# Substitutions in a minibinder against a DUF3990 domain-containing protein

The surface covered by this binder was a mostly helical patch on a DUF3990 domain-containing protein from the Bacillus cereus group. It combined acidic side chains, some on a loop, with a tyrosine, a histidine and several nonpolar residues. Every structure and effect on binding described here was computed by structure prediction and interface scoring, not measured.

Target sequence: MKINLYHRASKEKAESIMKNGFRLPDESGRWGKGIYFATTDNWQISSFGDTVIKAVVDSSDILSRKYELIARDYDLDLEEPEGYTHMDEFVTRILRYKGIAIDYENNEYEDIEVCIYDTSVLLGIQILSCG

Starting binder, 81 residues: SDDESDDDRRRRLLRRSKRRMLRVIRRDPGAGREVYARAKRIAASNDPKVVAAGIRRLIRENPQLTEPAKDVLLFLAMKLE

Modelled complex:
């Protein structure tokens, strides 16, 4: 199944992404080194920029889990940096997925955060024009 | 060469890996006292390669461990190798 992913960036960074593709970061985020997306374009944090980039990924490439279950099942200490910064290696090398989708089950925001560890799975990359 | 920072990093990795191994096994419904006792014996070594080999043997000999526990244990062995 194809799923839509949304990424916010500055206009300049979005134009670079359209020309050169996404680049994996040198620094780890909460779920490891990857490109961070939301599954809806109602992501509340707009401090990353005002330009929205849409991509598509096959859900078969993504490990989808509820937050509480992944923390329980994989003994994650989400308050320790090592628990977060190794998720890219764990998911790609042990579990054999190309990204992870975390459902926080937040009733106020219904947030699903997706981290992509392999940019080759991102399809149909486009800047969303005025709605 | 300058391995002091790397030695400290390796020791911390080993210590944390042992702690995580024991916690995962203690909590795993498939494990039980005998598996935990074996894990404690594995944790007695200060050689990361001996510990990694012990973890892999533990996984192989105890198929009753849950899949998430085996996945975490395999990751720990991989990081210590």

In the starting model, arginines on binder helix 1 paired with target D75 and E82, while helix 4 lay against target Y74, H86, F90, I94 and their neighbours. Each mutant was made from, and compared with, the best design so far, called the incumbent.

## R20N

R20N was far inferior to the starting design by the score. Binder R20 had formed a salt bridge with target D75 and hydrogen bonds to the backbone of Y74 and D75. With asparagine, the binder could not be placed confidently, probably because a short, neutral amide supplied neither the reach nor the charge.

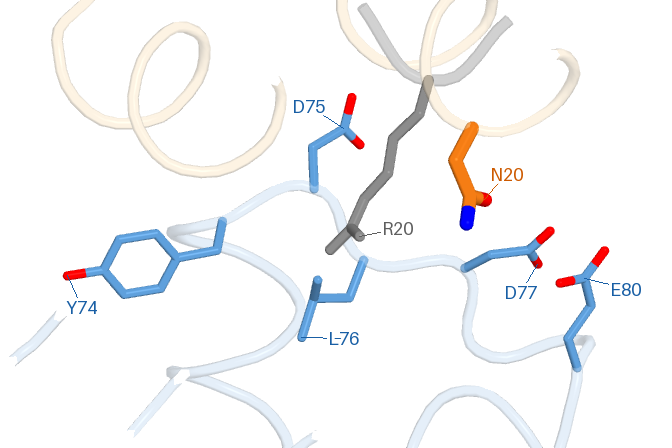
R20N is shown near target Y74, D75 and E80, with the old side chain gray, the new one orange and target residues blue. Only one of the repeated predictions is pictured each time, with dashes for its possible hydrogen bonds; a bond that most other predictions lack is treated as absent in the text.

## R16Y+K79L

By the score, R16Y+K79L was superior, and it became the incumbent. Binder position 16 exchanged a salt bridge with target E82 for packing against E80, E82 and G83, plus a hydrogen bond to the G83 backbone. Position 79 gave up its salt bridge with target E89 and rested against H86.

Elsewhere, binder R19 and R23 gained salt bridges with target E80, while binder R20 lost its bridge to target D75 and binder F75 lost contact with target E89 and I94. The gains apparently outweighed the losses, though neither substitution was made alone.

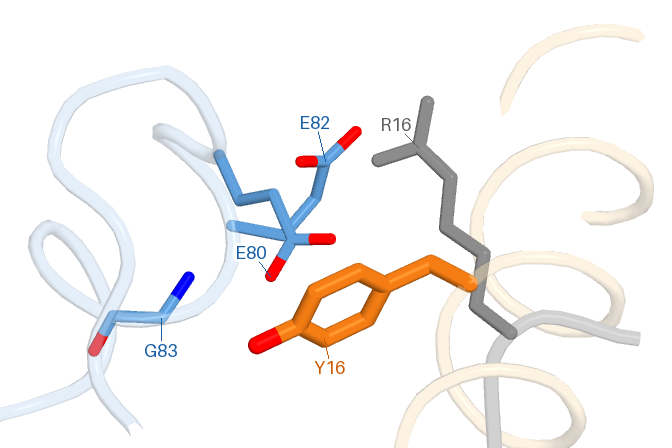
R16Y is shown beside target E80, E82 and G83.

## Y16W

The Y16W mutant scored as inferior to the incumbent. Tryptophan still lay against target E82 and G83, but lacked tyrosine's contact with E80 and its hydrogen bond to the G83 backbone. Binder R23 also stopped packing against target D75, while binder R20 picked up target L76. Tyrosine's shape and hydroxyl may have mattered more than ring area.

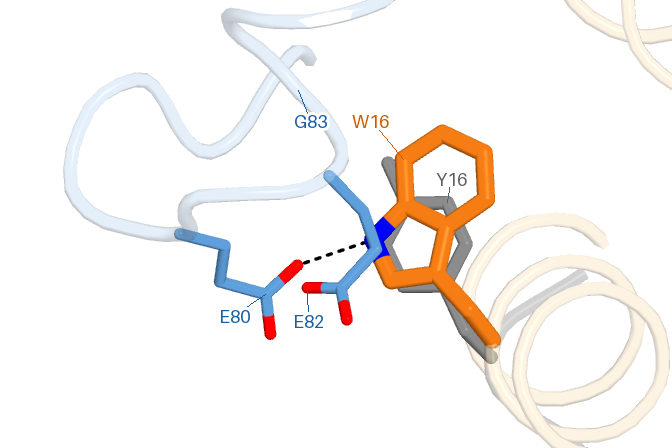
Y16W is shown beside target E80, E82 and G83.

## L74I+F75W

Together, L74I+F75W proved far inferior by the score. Binder L74 had packed against target I94, which isoleucine only grazed. Tryptophan kept phenylalanine's contacts with target H86 and F90 and added G83 and I94, and binder M78 also reached target I94. The extra contacts brought no net benefit, perhaps because the bulky indole fitted awkwardly.

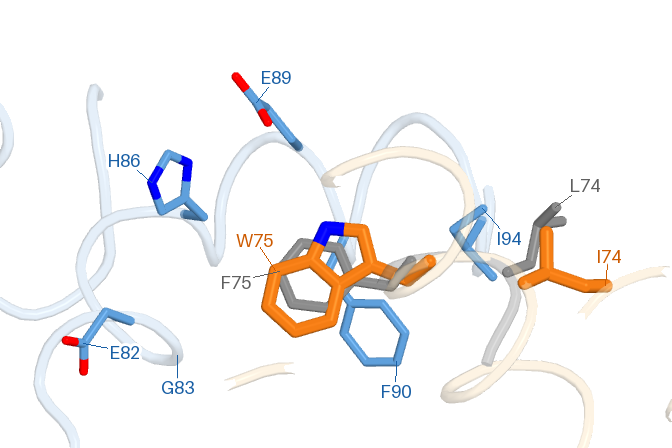
L74I and F75W are shown with target G83, H86, F90 and I94.

## E67Q+F75H

E67Q+F75H was superior by the score, and both substitutions were carried forward. Binder position 67 had no consistent target contact before or after. Histidine at 75 retained the packing against target H86 and F90, added I94 and hydrogen-bonded to E89. A compact polar ring plausibly suited this boundary between nonpolar and charged surface, although an indirect contribution from E67Q could not be excluded.

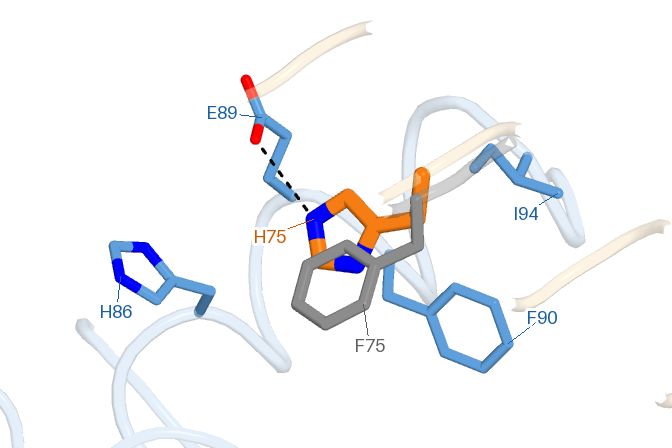
F75H is shown among target H86, E89, F90 and I94.

## R27N+D71I

The score rated R27N+D71I far inferior. Binder R27 had paired with target D75, and binder D71 had lain against target F90, I94 and L95. No reliable bound arrangement emerged for the mutant. Isoleucine might seem a natural match for those nonpolar neighbours, but its branched shape, the removal of the arginine, or both could have hurt.

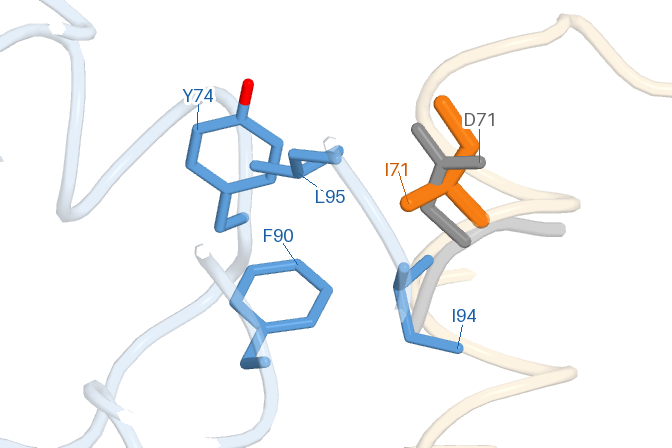
D71I is shown near target Y74, F90, I94 and L95.

## D71F+L79Y

D71F+L79Y also came out far inferior by the score. Large rings replaced binder D71, next to target F90, I94 and L95, and binder L79, next to target H86. Crowding along helix 4 was a possible cause, but the binder's placement was too uncertain to show it.

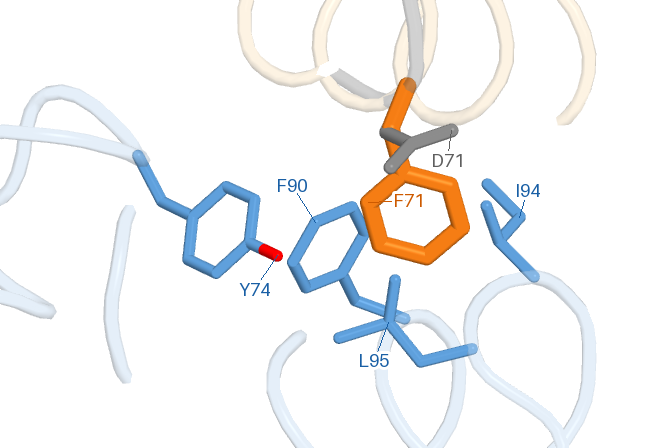
D71F, overlaid on the earlier design's pose, is shown with target Y74, F90, I94 and L95.

## R23F

By the score, R23F was greatly inferior. Binder R23 had packed against target D75 and formed salt bridges with both D75 and E80. Phenylalanine offered those carboxylates no complementary charge, which probably explained the absence of a convincing complex.

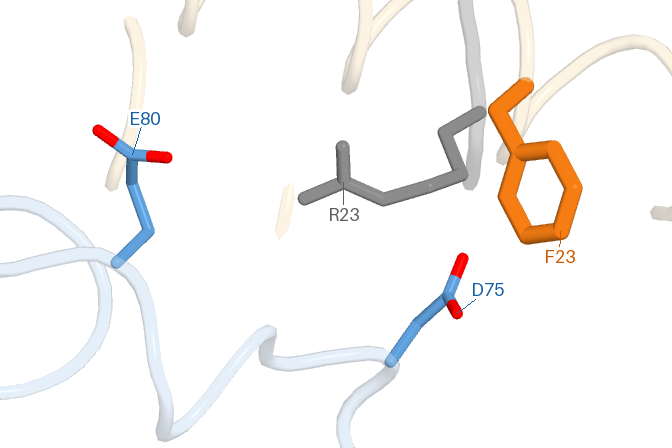
R23F is shown beside target D75 and E80.

## H75W

H75W scored as far inferior to the incumbent. Tryptophan kept contact with target H86 and F90 and reached G83, but lost histidine's packing against I94 and hydrogen bond to E89. Since phenylalanine had served here without that bond, the indole's bulk was probably part of the problem.

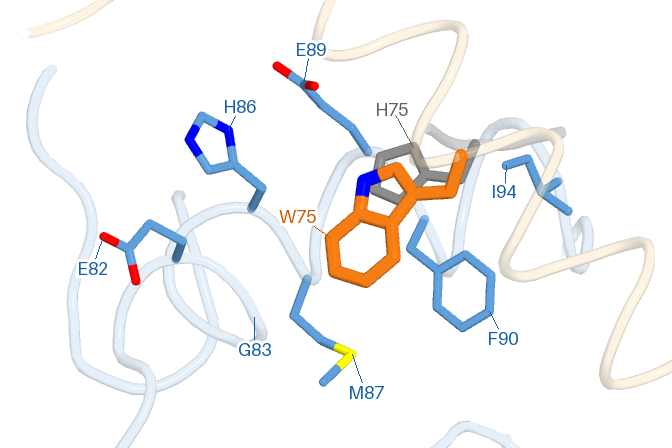
H75W is shown among target G83, H86, E89, F90 and I94.

## Y16S+D71E

The pair Y16S+D71E was inferior by the score. Serine still touched target E82 but lost tyrosine's hydrogen bond to the G83 backbone. Glutamate preserved aspartate's contacts with target F90, I94 and L95 and added a hydrogen bond to Y74. The loss at binder position 16 may have outweighed that gain, or the longer acid may have carried its own cost.

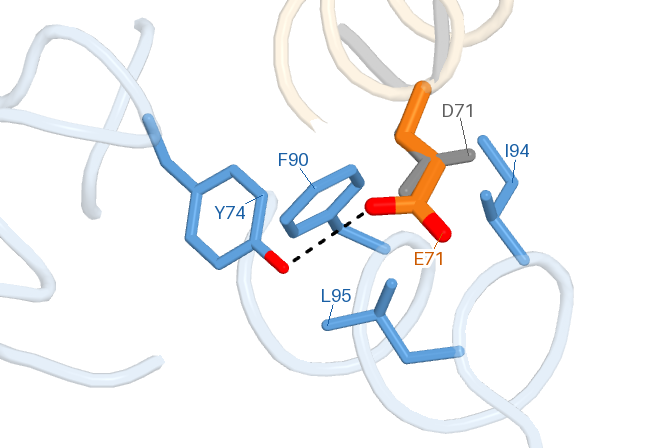
D71E is shown near target Y74, F90, I94 and L95.

## R23K+L79P

R23K+L79P ranked as far inferior by the score, with no dependable model of the complex. Lysine kept the charge of binder R23 but lacked the broad guanidinium group that had bridged target D75 and E80. Proline replaced the leucine against target H86 and, having no backbone NH, may also have disturbed the end of helix 4.

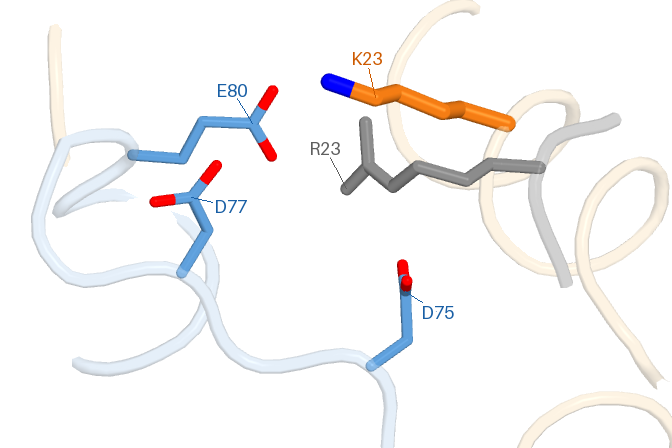
R23K, overlaid on the earlier design's pose, is shown with target D75, D77 and E80.

## Y16R+R27K

The score marked Y16R+R27K as greatly inferior. Arginine at binder position 16 regained the salt bridge with target E82 at the expense of tyrosine's packing and its bond to the G83 backbone. Lysine at 27 maintained the bridge to target D75. Both new residues found acidic partners, suggesting that charge pairing alone was insufficient.

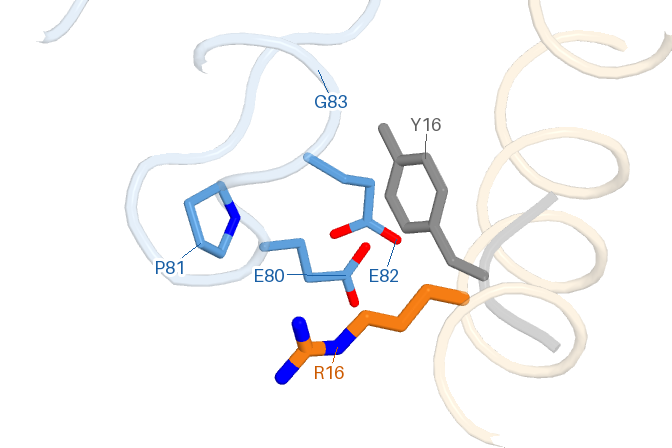
Y16R is shown beside target E80, P81, E82 and G83.

## R20P

R20P was far inferior by the score, and the binder's position became uncertain. The substitution removed the arginine that had engaged target D75 and the backbone of Y74. Proline may have distorted helix 1, but the similar result with asparagine suggested that losing arginine was damaging in itself.

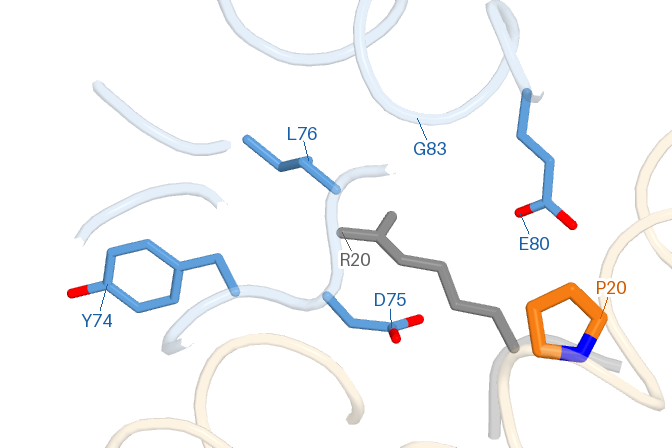
R20P, overlaid on the earlier design's pose, is shown with target Y74, D75 and L76.

## R12M

By the score, R12M was far inferior. Binder R12 had only brushed target E82, yet methionine left the complex without a trustworthy arrangement. So slight a contact did not explain so large an effect, although positive charge near this acidic surface may have helped at longer range.

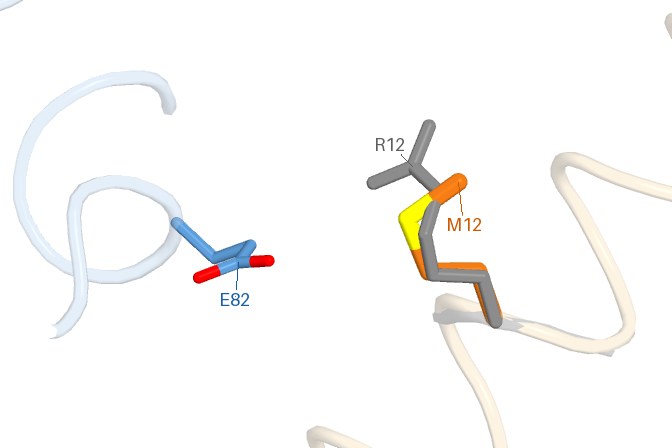
R12M, overlaid on the earlier design's pose, is shown with target E82.

## H75V+L79T

The H75V+L79T mutant scored as greatly inferior and could not be positioned reliably. Both original binder residues had packed against target H86, with the histidine also engaging target E89, F90 and I94. Valine and threonine are short and branch at the beta carbon, so they may have both reduced packing and destabilized the helix.

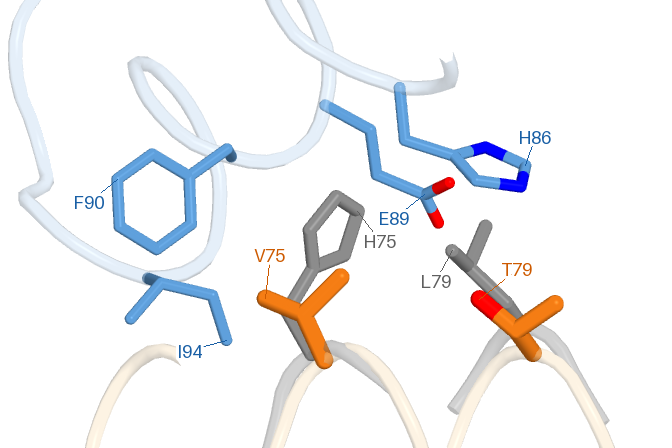
H75V and L79T are shown with target H86, E89, F90 and I94.

## Y16Q+R23K

Y16Q+R23K proved far inferior by the score. It removed the binder tyrosine that had contacted target E82 and G83, along with the arginine spanning target D75 and E80. As with the earlier mutant containing R23K, no confident complex resulted. That hinted that lysine was a poor substitute, but each time another substitution could have been responsible.

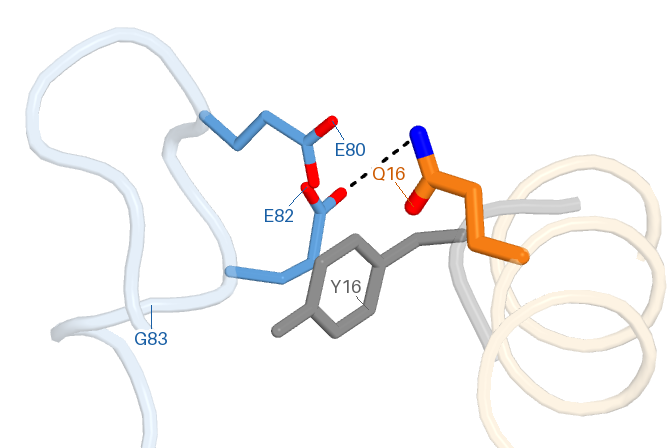
Y16Q is shown beside target E80, E82 and G83.

## Y16R+M78T

Against the incumbent, Y16R+M78T was far inferior by the score. Arginine formed salt bridges with target E80 and E82 but lacked tyrosine's bond to G83, and threonine scarcely reached target R93 and I94, where methionine had packed. Binder R23 also lost its bridge to target E80, and binder H75 its contact with target H86. The new charge pairs apparently could not offset losses on both helices.

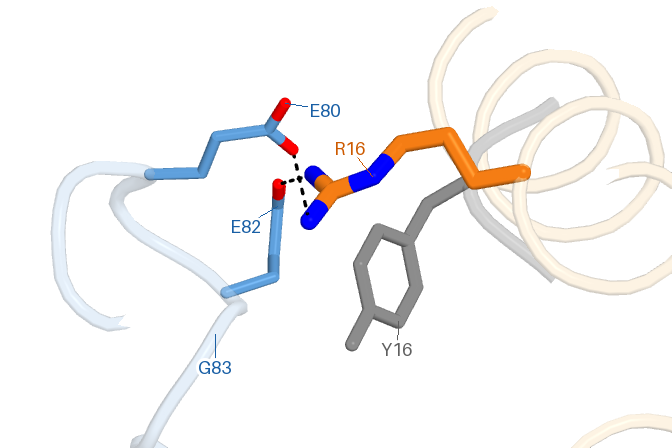
Y16R is shown near target E80, E82 and G83.

## L79R

L79R was superior by the score and became the incumbent. Leucine had simply rested against target H86. Arginine kept that contact, added a hydrogen bond to the same residue, and reached target E82 for packing and a salt bridge. Its long aliphatic stem probably did leucine's job while its charged tip found polar partners.

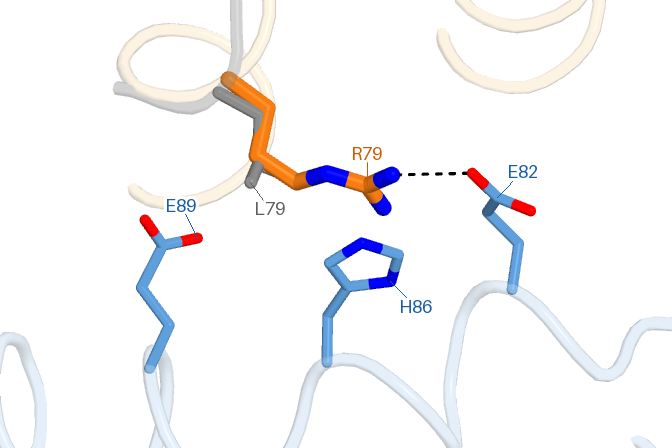
L79R is shown with target E82, H86 and E89.

## R12V+H75Q

The score placed R12V+H75Q as far inferior, and the mutant had no well-defined bound position. In the incumbent, binder R12 formed a salt bridge with target E82, which valine could not make. Glutamine could in principle have kept the hydrogen bond from binder H75 to target E89, but lacked a ring to lay against target H86, F90 and I94. Either loss may have contributed.

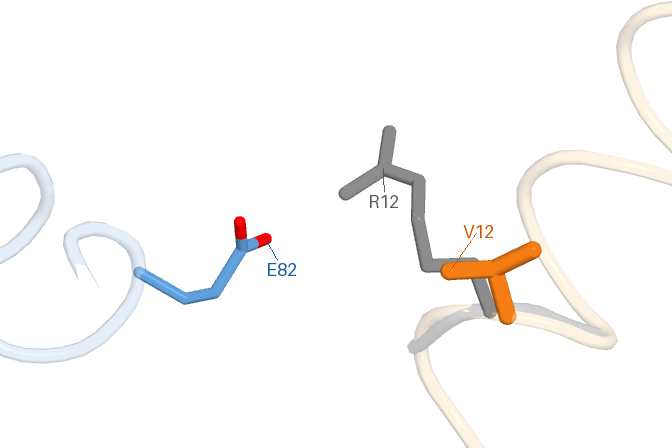
R12V, overlaid on the earlier design's pose, is shown with target E82.

## R16Y+E67Q+F75H+K79R

The best design overall carried R16Y+E67Q+F75H+K79R, having reached arginine at position 79 by way of leucine. It was far superior to the start by the score, and its interface was predicted with confidence.

Final binder: SDDESDDDRRRRLLRYSKRRMLRVIRRDPGAGREVYARAKRIAASNDPKVVAAGIRRLIRENPQLTQPAKDVLLHLAMRLE

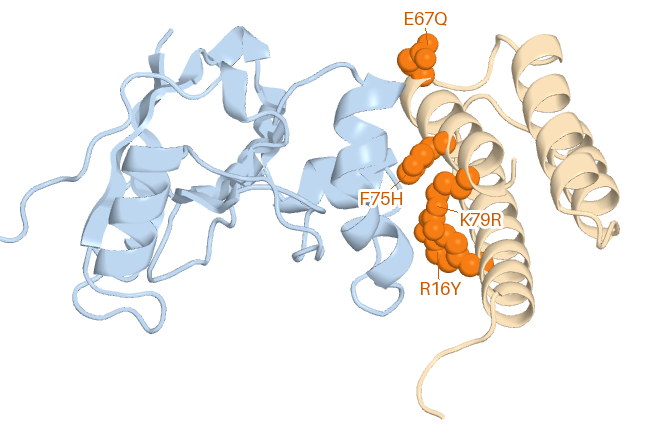
The final complex is shown with the target pale blue, the binder pale orange and side chains that differ from the start as orange spheres.

## What the predictions favored against this target

On binder helix 1, the predictions favored arginines at 12, 19, 20, 23 and 27, facing target D75, E80 and E82. Single substitutions supported this at 12, 20 and 23, whereas 27 was changed only in pairs and 19 was untested. Binder position 16 did best with tyrosine, which combined packing with a hydrogen bond to the target G83 backbone.

On helix 4, they favored side chains that could both pack and hydrogen-bond: histidine at 75, against target H86, E89, F90 and I94, and arginine at 79, against target E82 and H86. Binder D71, L74 and M78 covered the area around target I94, while binder P68 and V72, never varied, covered target Y74.

For predicted binding, the clearest things to avoid were neutral replacements for the arginines at binder positions 12, 20 and 23, and tryptophan at 16 or 75. With less certainty, because the substitutions came in pairs, the predictions also disfavored lysine at 23 or 27, nonpolar residues at 71, and proline or beta-branched side chains on the contact face of helix 4.